User: W54 is the only tryptophan in this target, the DUF6894 domain-containing protein from Methylobacterium, and it sits in a loop near L50. I have a 73-residue minibinder for the surface around it.
Target: MPQRYFFNLVGPASAIEDPTGVEADTPDQAESEARAVITEMRASGDLPDLGAGWQLEIRDGSGRLVRSIPLG
Starting binder: MKEKRRRLKLALMAQFYGPQFRREILKSGNPESIRRYVEIFDRLLKEMGIEEVKKYLSEKDFKKYLKLKKKLQ

The predicted pose of the binder on its target:
């Protein structure tokens, strides 16, 4: 059963919460898709240089942190 | 599969380029950065629609984007 995962952008002094989320089958799939998108955005120049301390947090519908991807 | 990845990419772009990035662009004053910001949000509006973009951007920030777009003309 697919579940909704929320991709919050978290930095040293700020956080940007994902208000909508994206459906994925598993937390591993959610992480794999996020990593693929980040790689693609870096290659195309669409990913800004956020600097040290930034992470993409993947949370489920209950707010539980299931994955974390460093962006720095 | 590709549709899920496309939707995730659009959501991440909205988060990366939302209020925090708009603030950084305005702080720098660099015309190239401002132009890139406008181009990114033009694409987000076209691909996601205004209602979805408004979930990542406040009305204040959306009005700011419109003003910047006007300046580039």
């Amino acid at each position: 059963m697919p579940q909704r995962y929320f991709f919050n952008l978290v930095g040293p002094a700020s956080a940007i919460e994902d208000p909508t989320g994206v459906e994925a089958d598993t937390p591993d799939q959610a992480e794999s898709e996020a990593r693929a998108v980040i790689t693609e955005m870096r290659a195309s120049g669409d990913l800004p240089d956020l600097g040290a301390g930034w992470q993409l947090e993947i949370r489920d519908g209950s707010g539980r942190l299931v994955r974390s991807i460093p962006l720095g | 599969m590709k549709e899920k990845r496309r939707r995730l990419k659009l959501a991440l772009m909205a988060q990366f380029y939302g209020p925090q990035f708009r603030r950084e662009i305005l702080k720098s004053g660099n015309p190239e950065s401002i132009r890139r910001y406008v181009e990114i949000f033009d694409r987000l509006l076209k691909e996601m629609g205004i209602e979805e973009v408004k979930k990542y951007l406040s009305e204040k920030d959306f009005k700011k984007y419109l003003k910047l777009k006007k300046k580039l003309q």
What does the binder hold on to?

Advisor: Mostly it uses its first helix. Binder L8 and L12 lie against target residues such as F7, V37 and L56, while F16 sits among target L9, M41, L47, P48, L50 and L71. Around that nonpolar core, binder R5 pairs with target E33, K9 with E40, K4 with D25, and R36, on the second helix, with D46. W54 itself is left uncovered. All binding outcomes and structures discussed here are computational predictions, not experimental measurements.

User: Take L12K, F16L and R36Q together. What happens?

Advisor: In the parent sequence, L12 touches target V37 and L56, F16 fills the pocket just described, and R36 makes a salt bridge with D46. The candidate ranks worse, so the parent sequence stays. The model no longer places this binder reliably, so there are no new contacts to read. A charged K facing V37 and L56 is a plausible problem, but the three mutations can't be separated.

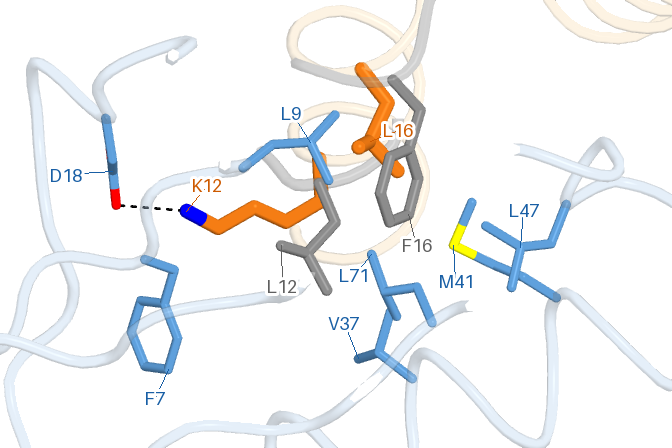
Close-up of F16L and L12K, with old side chains gray, new ones orange and target residues including L9, V37, M41 and L47 blue. Here and below, any dashes link polar atoms that lie close in one sampled model; the text goes by what most predictions agree on, which may be fewer bonds.

User: Next, K9Y with Q20L, both on the first helix.

Advisor: K9 lies on target V37 and M41 and pairs with E40; Q20 only grazes I16. This candidate is more likely to bind, by the model, and becomes the parent sequence. Y9 keeps V37, E40 and M41, adds D46, and hydrogen-bonds to S44 and D46. L20 finds no lasting contact. Probably the aromatic ring suits the nonpolar patch while its hydroxyl serves the polar edge.

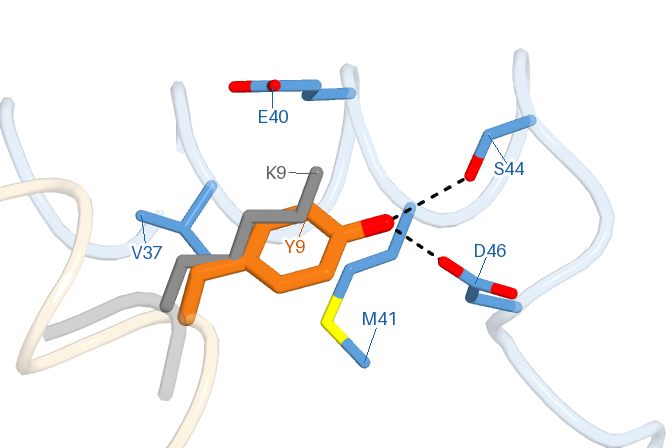
Close-up of K9Y beside target V37, E40, M41, S44 and D46.

User: Now Y17L on helix 1 and K55M on helix 3.

Advisor: Y17 hydrogen-bonds to the backbone of target D46 and rests on P48, while K55 lies against target P19. The pair is predicted to be neutral, and the parent sequence stays. L17 loses its contacts and M55 moves to T20. Y17's contacts may therefore be worth less than they look, though M55 could be offsetting a loss.

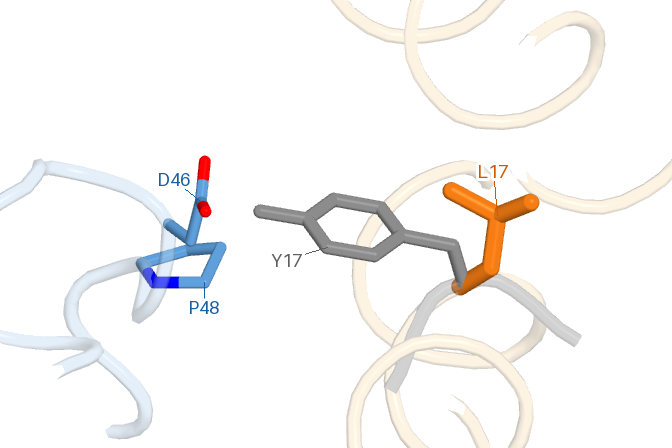
Close-up of Y17L near target D46 and P48.

User: What about P19A, R23Q and K46R?

Advisor: None of the three old residues has a steady target contact. Predicted binding is essentially unchanged, so the parent sequence is kept. A19 now reaches target W54, Q23 comes only loosely near L50 and W54, and R46 still touches nothing. The new contact at W54 brings no visible gain in this combination.

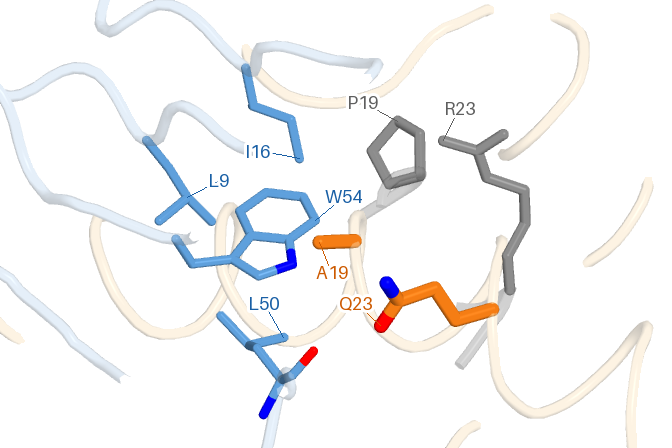
Close-up of P19A and R23Q near target L9, I16, L50 and W54, with the old binder laid onto the new pose.

User: Then A11I, M13E and S33E?

Advisor: A11 and the binder's S33 touch nothing on the target; M13 lies on M41 and D46. The candidate outperforms the parent sequence in silico and replaces it. I11 now covers target T20 and G21, a likely benefit of a larger nonpolar side chain. E13 keeps M41 but puts a negative charge near D46, which looks unfavorable on paper. The binder's new E33 makes no contact.

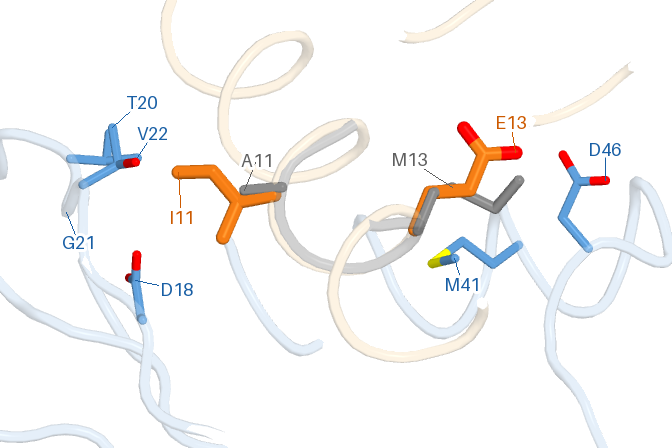
Close-up of M13E and A11I near target D18, T20, G21, M41 and D46.

User: Suppose R5E, L12T and Q15Y come together.

Advisor: R5 pairs with target E33 and lies on A36 and V37. L12 covers V37, M41 and L56, and Q15 hydrogen-bonds to the backbone of F7 and I16 while touching I16 and D18. The combination is predicted to be strongly deleterious, and the parent sequence stands. The binder has no dependable placement, so contacts can't explain it. E5 would set like charge against E33, a reasonable suspect but not an isolated one.

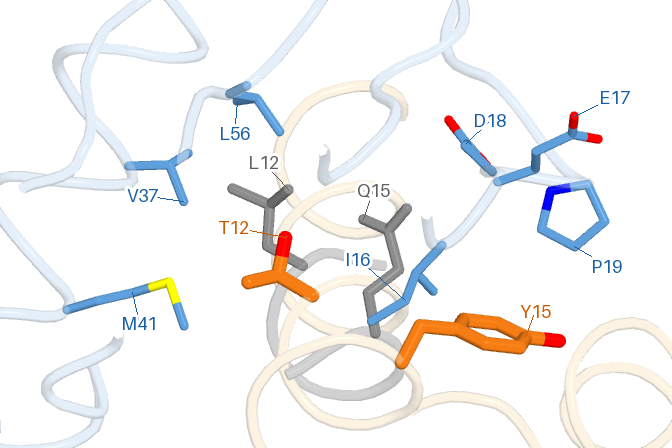
Close-up of Q15Y and L12T near target I16, D18, V37 and L56, with the variant laid onto the earlier design's pose.

User: Position 15 again, as Q15V, with P19A, S28G and K64A.

Advisor: Q15 has the contacts just described and the binder's P19 lies on target I16; S28, in a loop, and K64, on the last helix, touch nothing. Predicted binding is stronger, and this becomes the parent sequence. V15 gives up the hydrogen bonds and settles on target L9 and I16, while A19 reaches W54. R23 gains a hydrogen bond to the backbone of L50, and Y56 one to D18. A small nonpolar residue probably suits L9 and I16, though four mutations share the result.

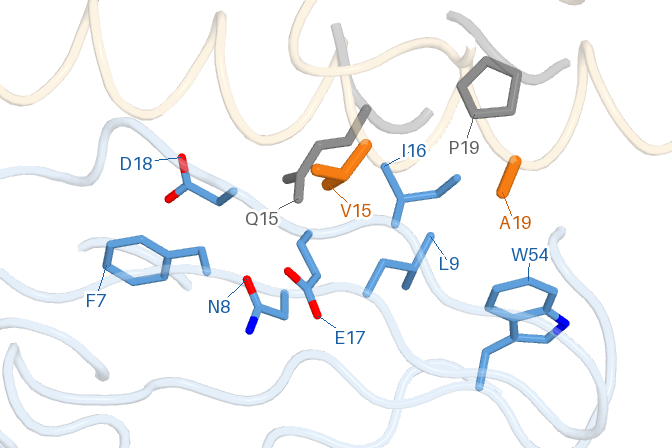
Close-up of Q15V and P19A near target L9, I16, D18 and W54.

User: And K4I, R7Y, Y9D and E13K?

Advisor: K4 skims target V22 and E23, R7 lies on V22, Y9 holds V37, E40, M41, S44 and D46, and E13 touches M41. This one ranks far worse, so the parent sequence remains. I4 and Y7 both contact V22, and K13 keeps M41, but D9 only brushes V37 and M41. Losing the aromatic ring at position 9 is a likely part of the trouble.

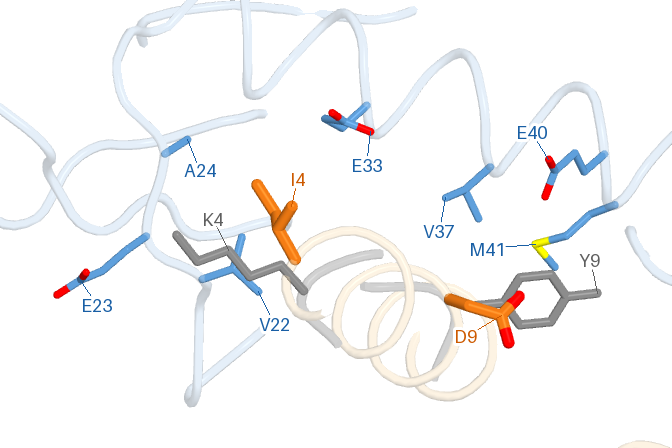
Close-up of Y9D and K4I near target V22, E33, V37, E40 and M41.

User: How does L8Y do with K55Q and Y56Q?

Advisor: L8 packs among target F7, E33, A34 and V37. On helix 3, K55 lies on target P19, and Y56 touches D18 and P19 with hydrogen bonds to D18 and T20. The candidate underperforms badly in silico; the parent sequence is retained. Y8 keeps F7 and E33 and adds V22 and A30, but loses A34 and V37. Q56 keeps both hydrogen bonds without the packing. The bulkier Y8 may fit less well, though Y56Q could also contribute.

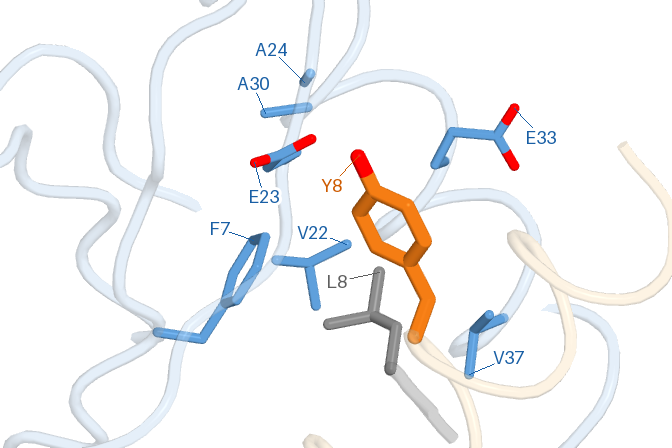
Close-up of L8Y near target F7, V22, A30, E33 and V37.

User: L8K, then, along with Y17L, R23E and K55Y?

Advisor: L8 and K55 have the contacts just described, Y17 holds the backbone of target D46 and touches P48, and R23 hydrogen-bonds to the backbone of L50. Predicted binding is much weaker, and the parent sequence stays. No trustworthy arrangement emerges to examine. A charged K8 among F7, A34 and V37 is a likely contributor, but not a proven one.

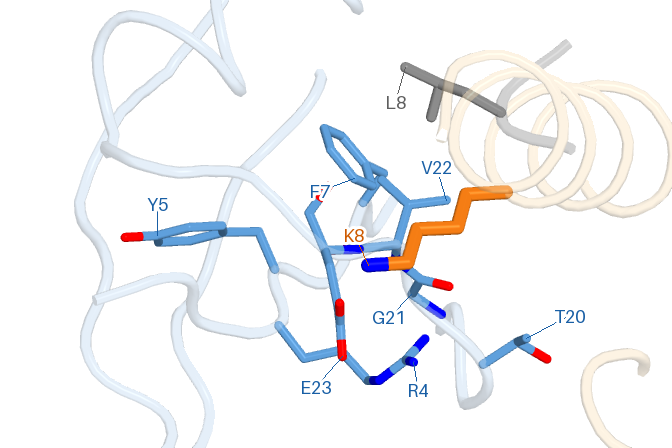
Close-up of L8K near target F7, T20, V22 and E23, with the variant laid onto the earlier design's pose.

User: A smaller step: G18A and R43K.

Advisor: G18, on helix 1, only brushes target I16, and R43, on helix 2, touches nothing. The pair is predicted to be beneficial and becomes the parent sequence. A18 now sits firmly on I16, and K43 comes loosely near D46. The added methyl group probably helps cover nonpolar I16.

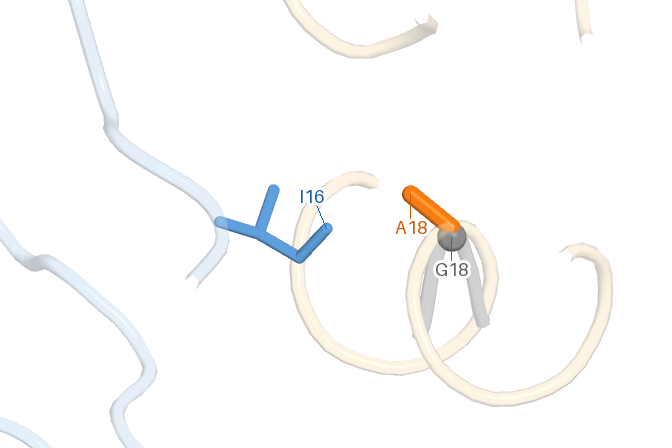
Close-up of G18A beside target I16.

User: R5K, I11L and R23E?

Advisor: R5 pairs with target E33 and lies on V37, I11 covers D18, T20 and G21, and R23 hydrogen-bonds to the backbone of L50. The candidate is less likely to bind, by the model, so the parent sequence is kept. K5 switches to E40, L11 swaps T20 for F7, and E23 trades its hydrogen bond for contact with W54. With gains and losses mixed, the contacts don't settle the cause.

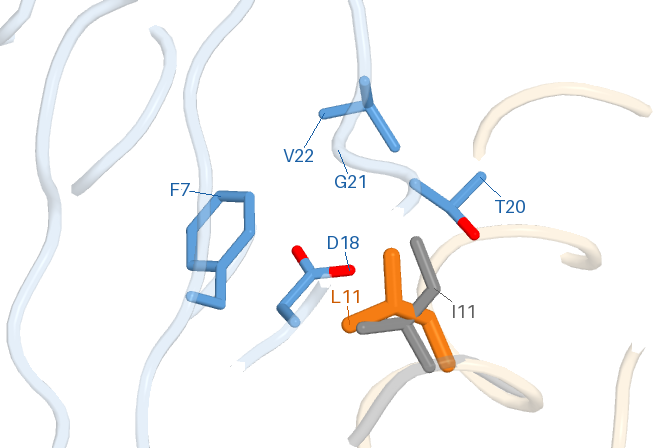
Close-up of I11L near target F7, D18, T20 and G21.

User: Would K4M, L8F and R23K fare differently?

Advisor: K4 skims target V22 and E23, L8 lies among F7, E33, A34 and V37, and R23 holds the L50 backbone. Predicted binding is weaker, and the parent sequence stays. Yet F8 keeps every L8 contact and adds V22, K23 keeps the hydrogen bond, and M4 still only skims the surface. The contacts at the mutated positions offer no clear explanation.

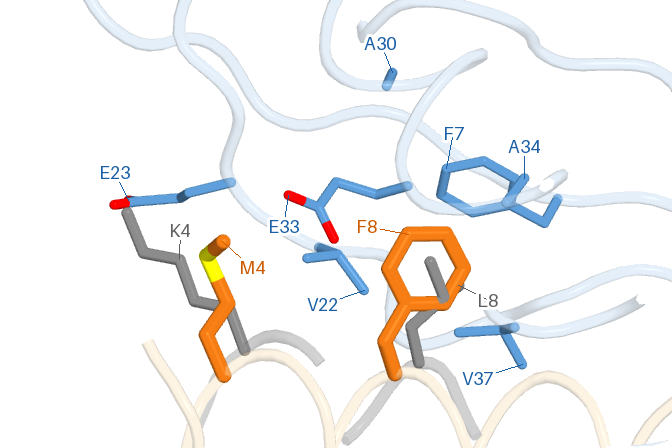
Close-up of L8F and K4M near target F7, V22, E33, A34 and V37.

User: Now L8Q, I11T, E52M and K55E.

Advisor: L8, I11 and K55 have the contacts already described, and E52, on helix 3, hydrogen-bonds to target T20. The set is predicted to be highly deleterious; the parent sequence holds. Q8 loses E33 and A34, T11 only grazes D18 and T20, M52 touches T20 without the hydrogen bond, and E55 stays on P19. More polar side chains at 8 and 11 probably cover the nonpolar surface less well.

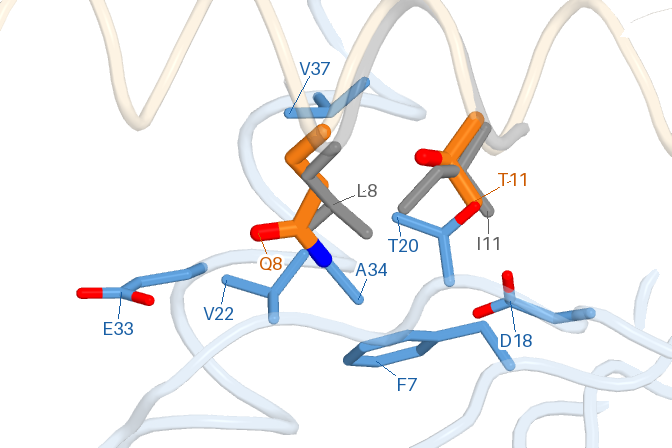
Close-up of L8Q and I11T near target F7, D18, T20, A34 and V37.

User: Just two this time, Y9I and A18S.

Advisor: Y9 touches target V37, E40, M41 and D46, with a hydrogen bond to D46; A18 lies on I16. The candidate ranks far worse, leaving the parent sequence in place. S18 still contacts I16, whereas I9 keeps only V37. That points toward the loss of Y9's ring and hydroxyl, without fully clearing A18S.

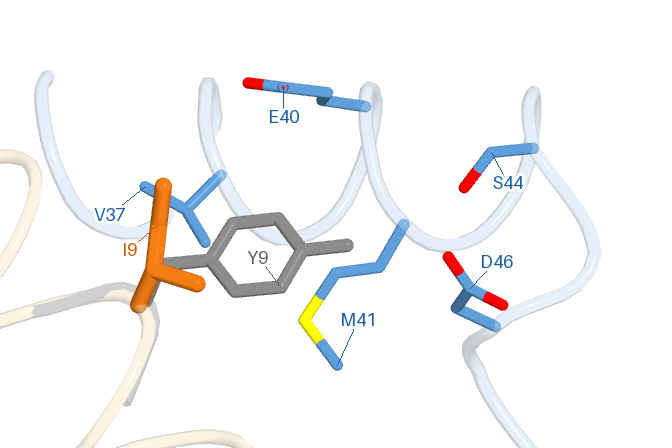
Close-up of Y9I near target V37, E40, M41, S44 and D46.

User: And R23Q with I34L and L57M?

Advisor: R23 hydrogen-bonds to the backbone of target L50; the binder's I34, on helix 2, and L57, in a loop, touch nothing. The candidate ranks better and becomes the parent sequence. Q23 keeps the L50 hydrogen bond and adds contact with W54. An uncharged polar side chain may suit both neighbors, though the other two mutations could matter indirectly.

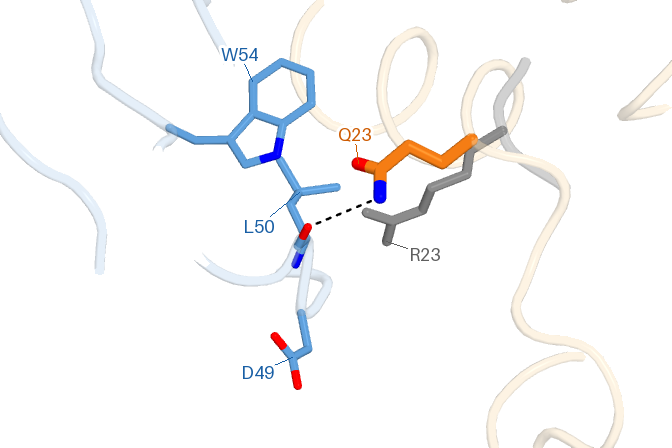
Close-up of R23Q near target D49, L50 and W54.

User: So where does that leave the design?

Advisor: This last parent sequence is the overall best, and it ranks far better than the start by the model.
Final binder: MKEKRRRLYLILEAVFYAALFRQEILKGGNPEELRRYVEIFDKLLKEMGIEEVKKYMSEKDFKAYLKLKKKLQ

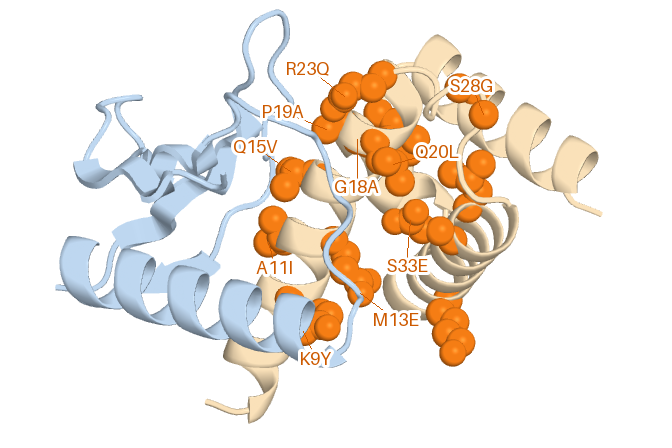
The whole final complex, with the target pale blue, the binder pale orange and side chains that differ from the start shown as orange spheres.

User: What does this target want from a binder?

Advisor: The predictions favor a first helix with a nonpolar face and selected polar contacts at its edges. Position 9 gives the clearest lesson: Y beside target V37, E40, M41 and D46 is favored, while D and I both appear in much weaker candidates. At position 8, keep L against F7, A34 and V37; Y, K, Q and F all come with losses, though never alone. L12 and F16 also belong to the nonpolar core, with K or T at 12 and L at 16 seen only in losing combinations.

Small nonpolar side chains suit positions 15, 18 and 19, near target I16, and I at 11 covers T20 and G21. R5, facing E33, is worth keeping, and an acid there is a poor bet. Q23 is favored near L50 and W54, but the same mutation is neutral in an earlier combination. Y17 looks more replaceable, since Y17L is neutral in one pairing. Avoid putting charge into the nonpolar core, and don't judge by contacts alone: L8F keeps all of its own and still sits in a weaker candidate. Most mutations arrive in groups, so these are leanings rather than rules.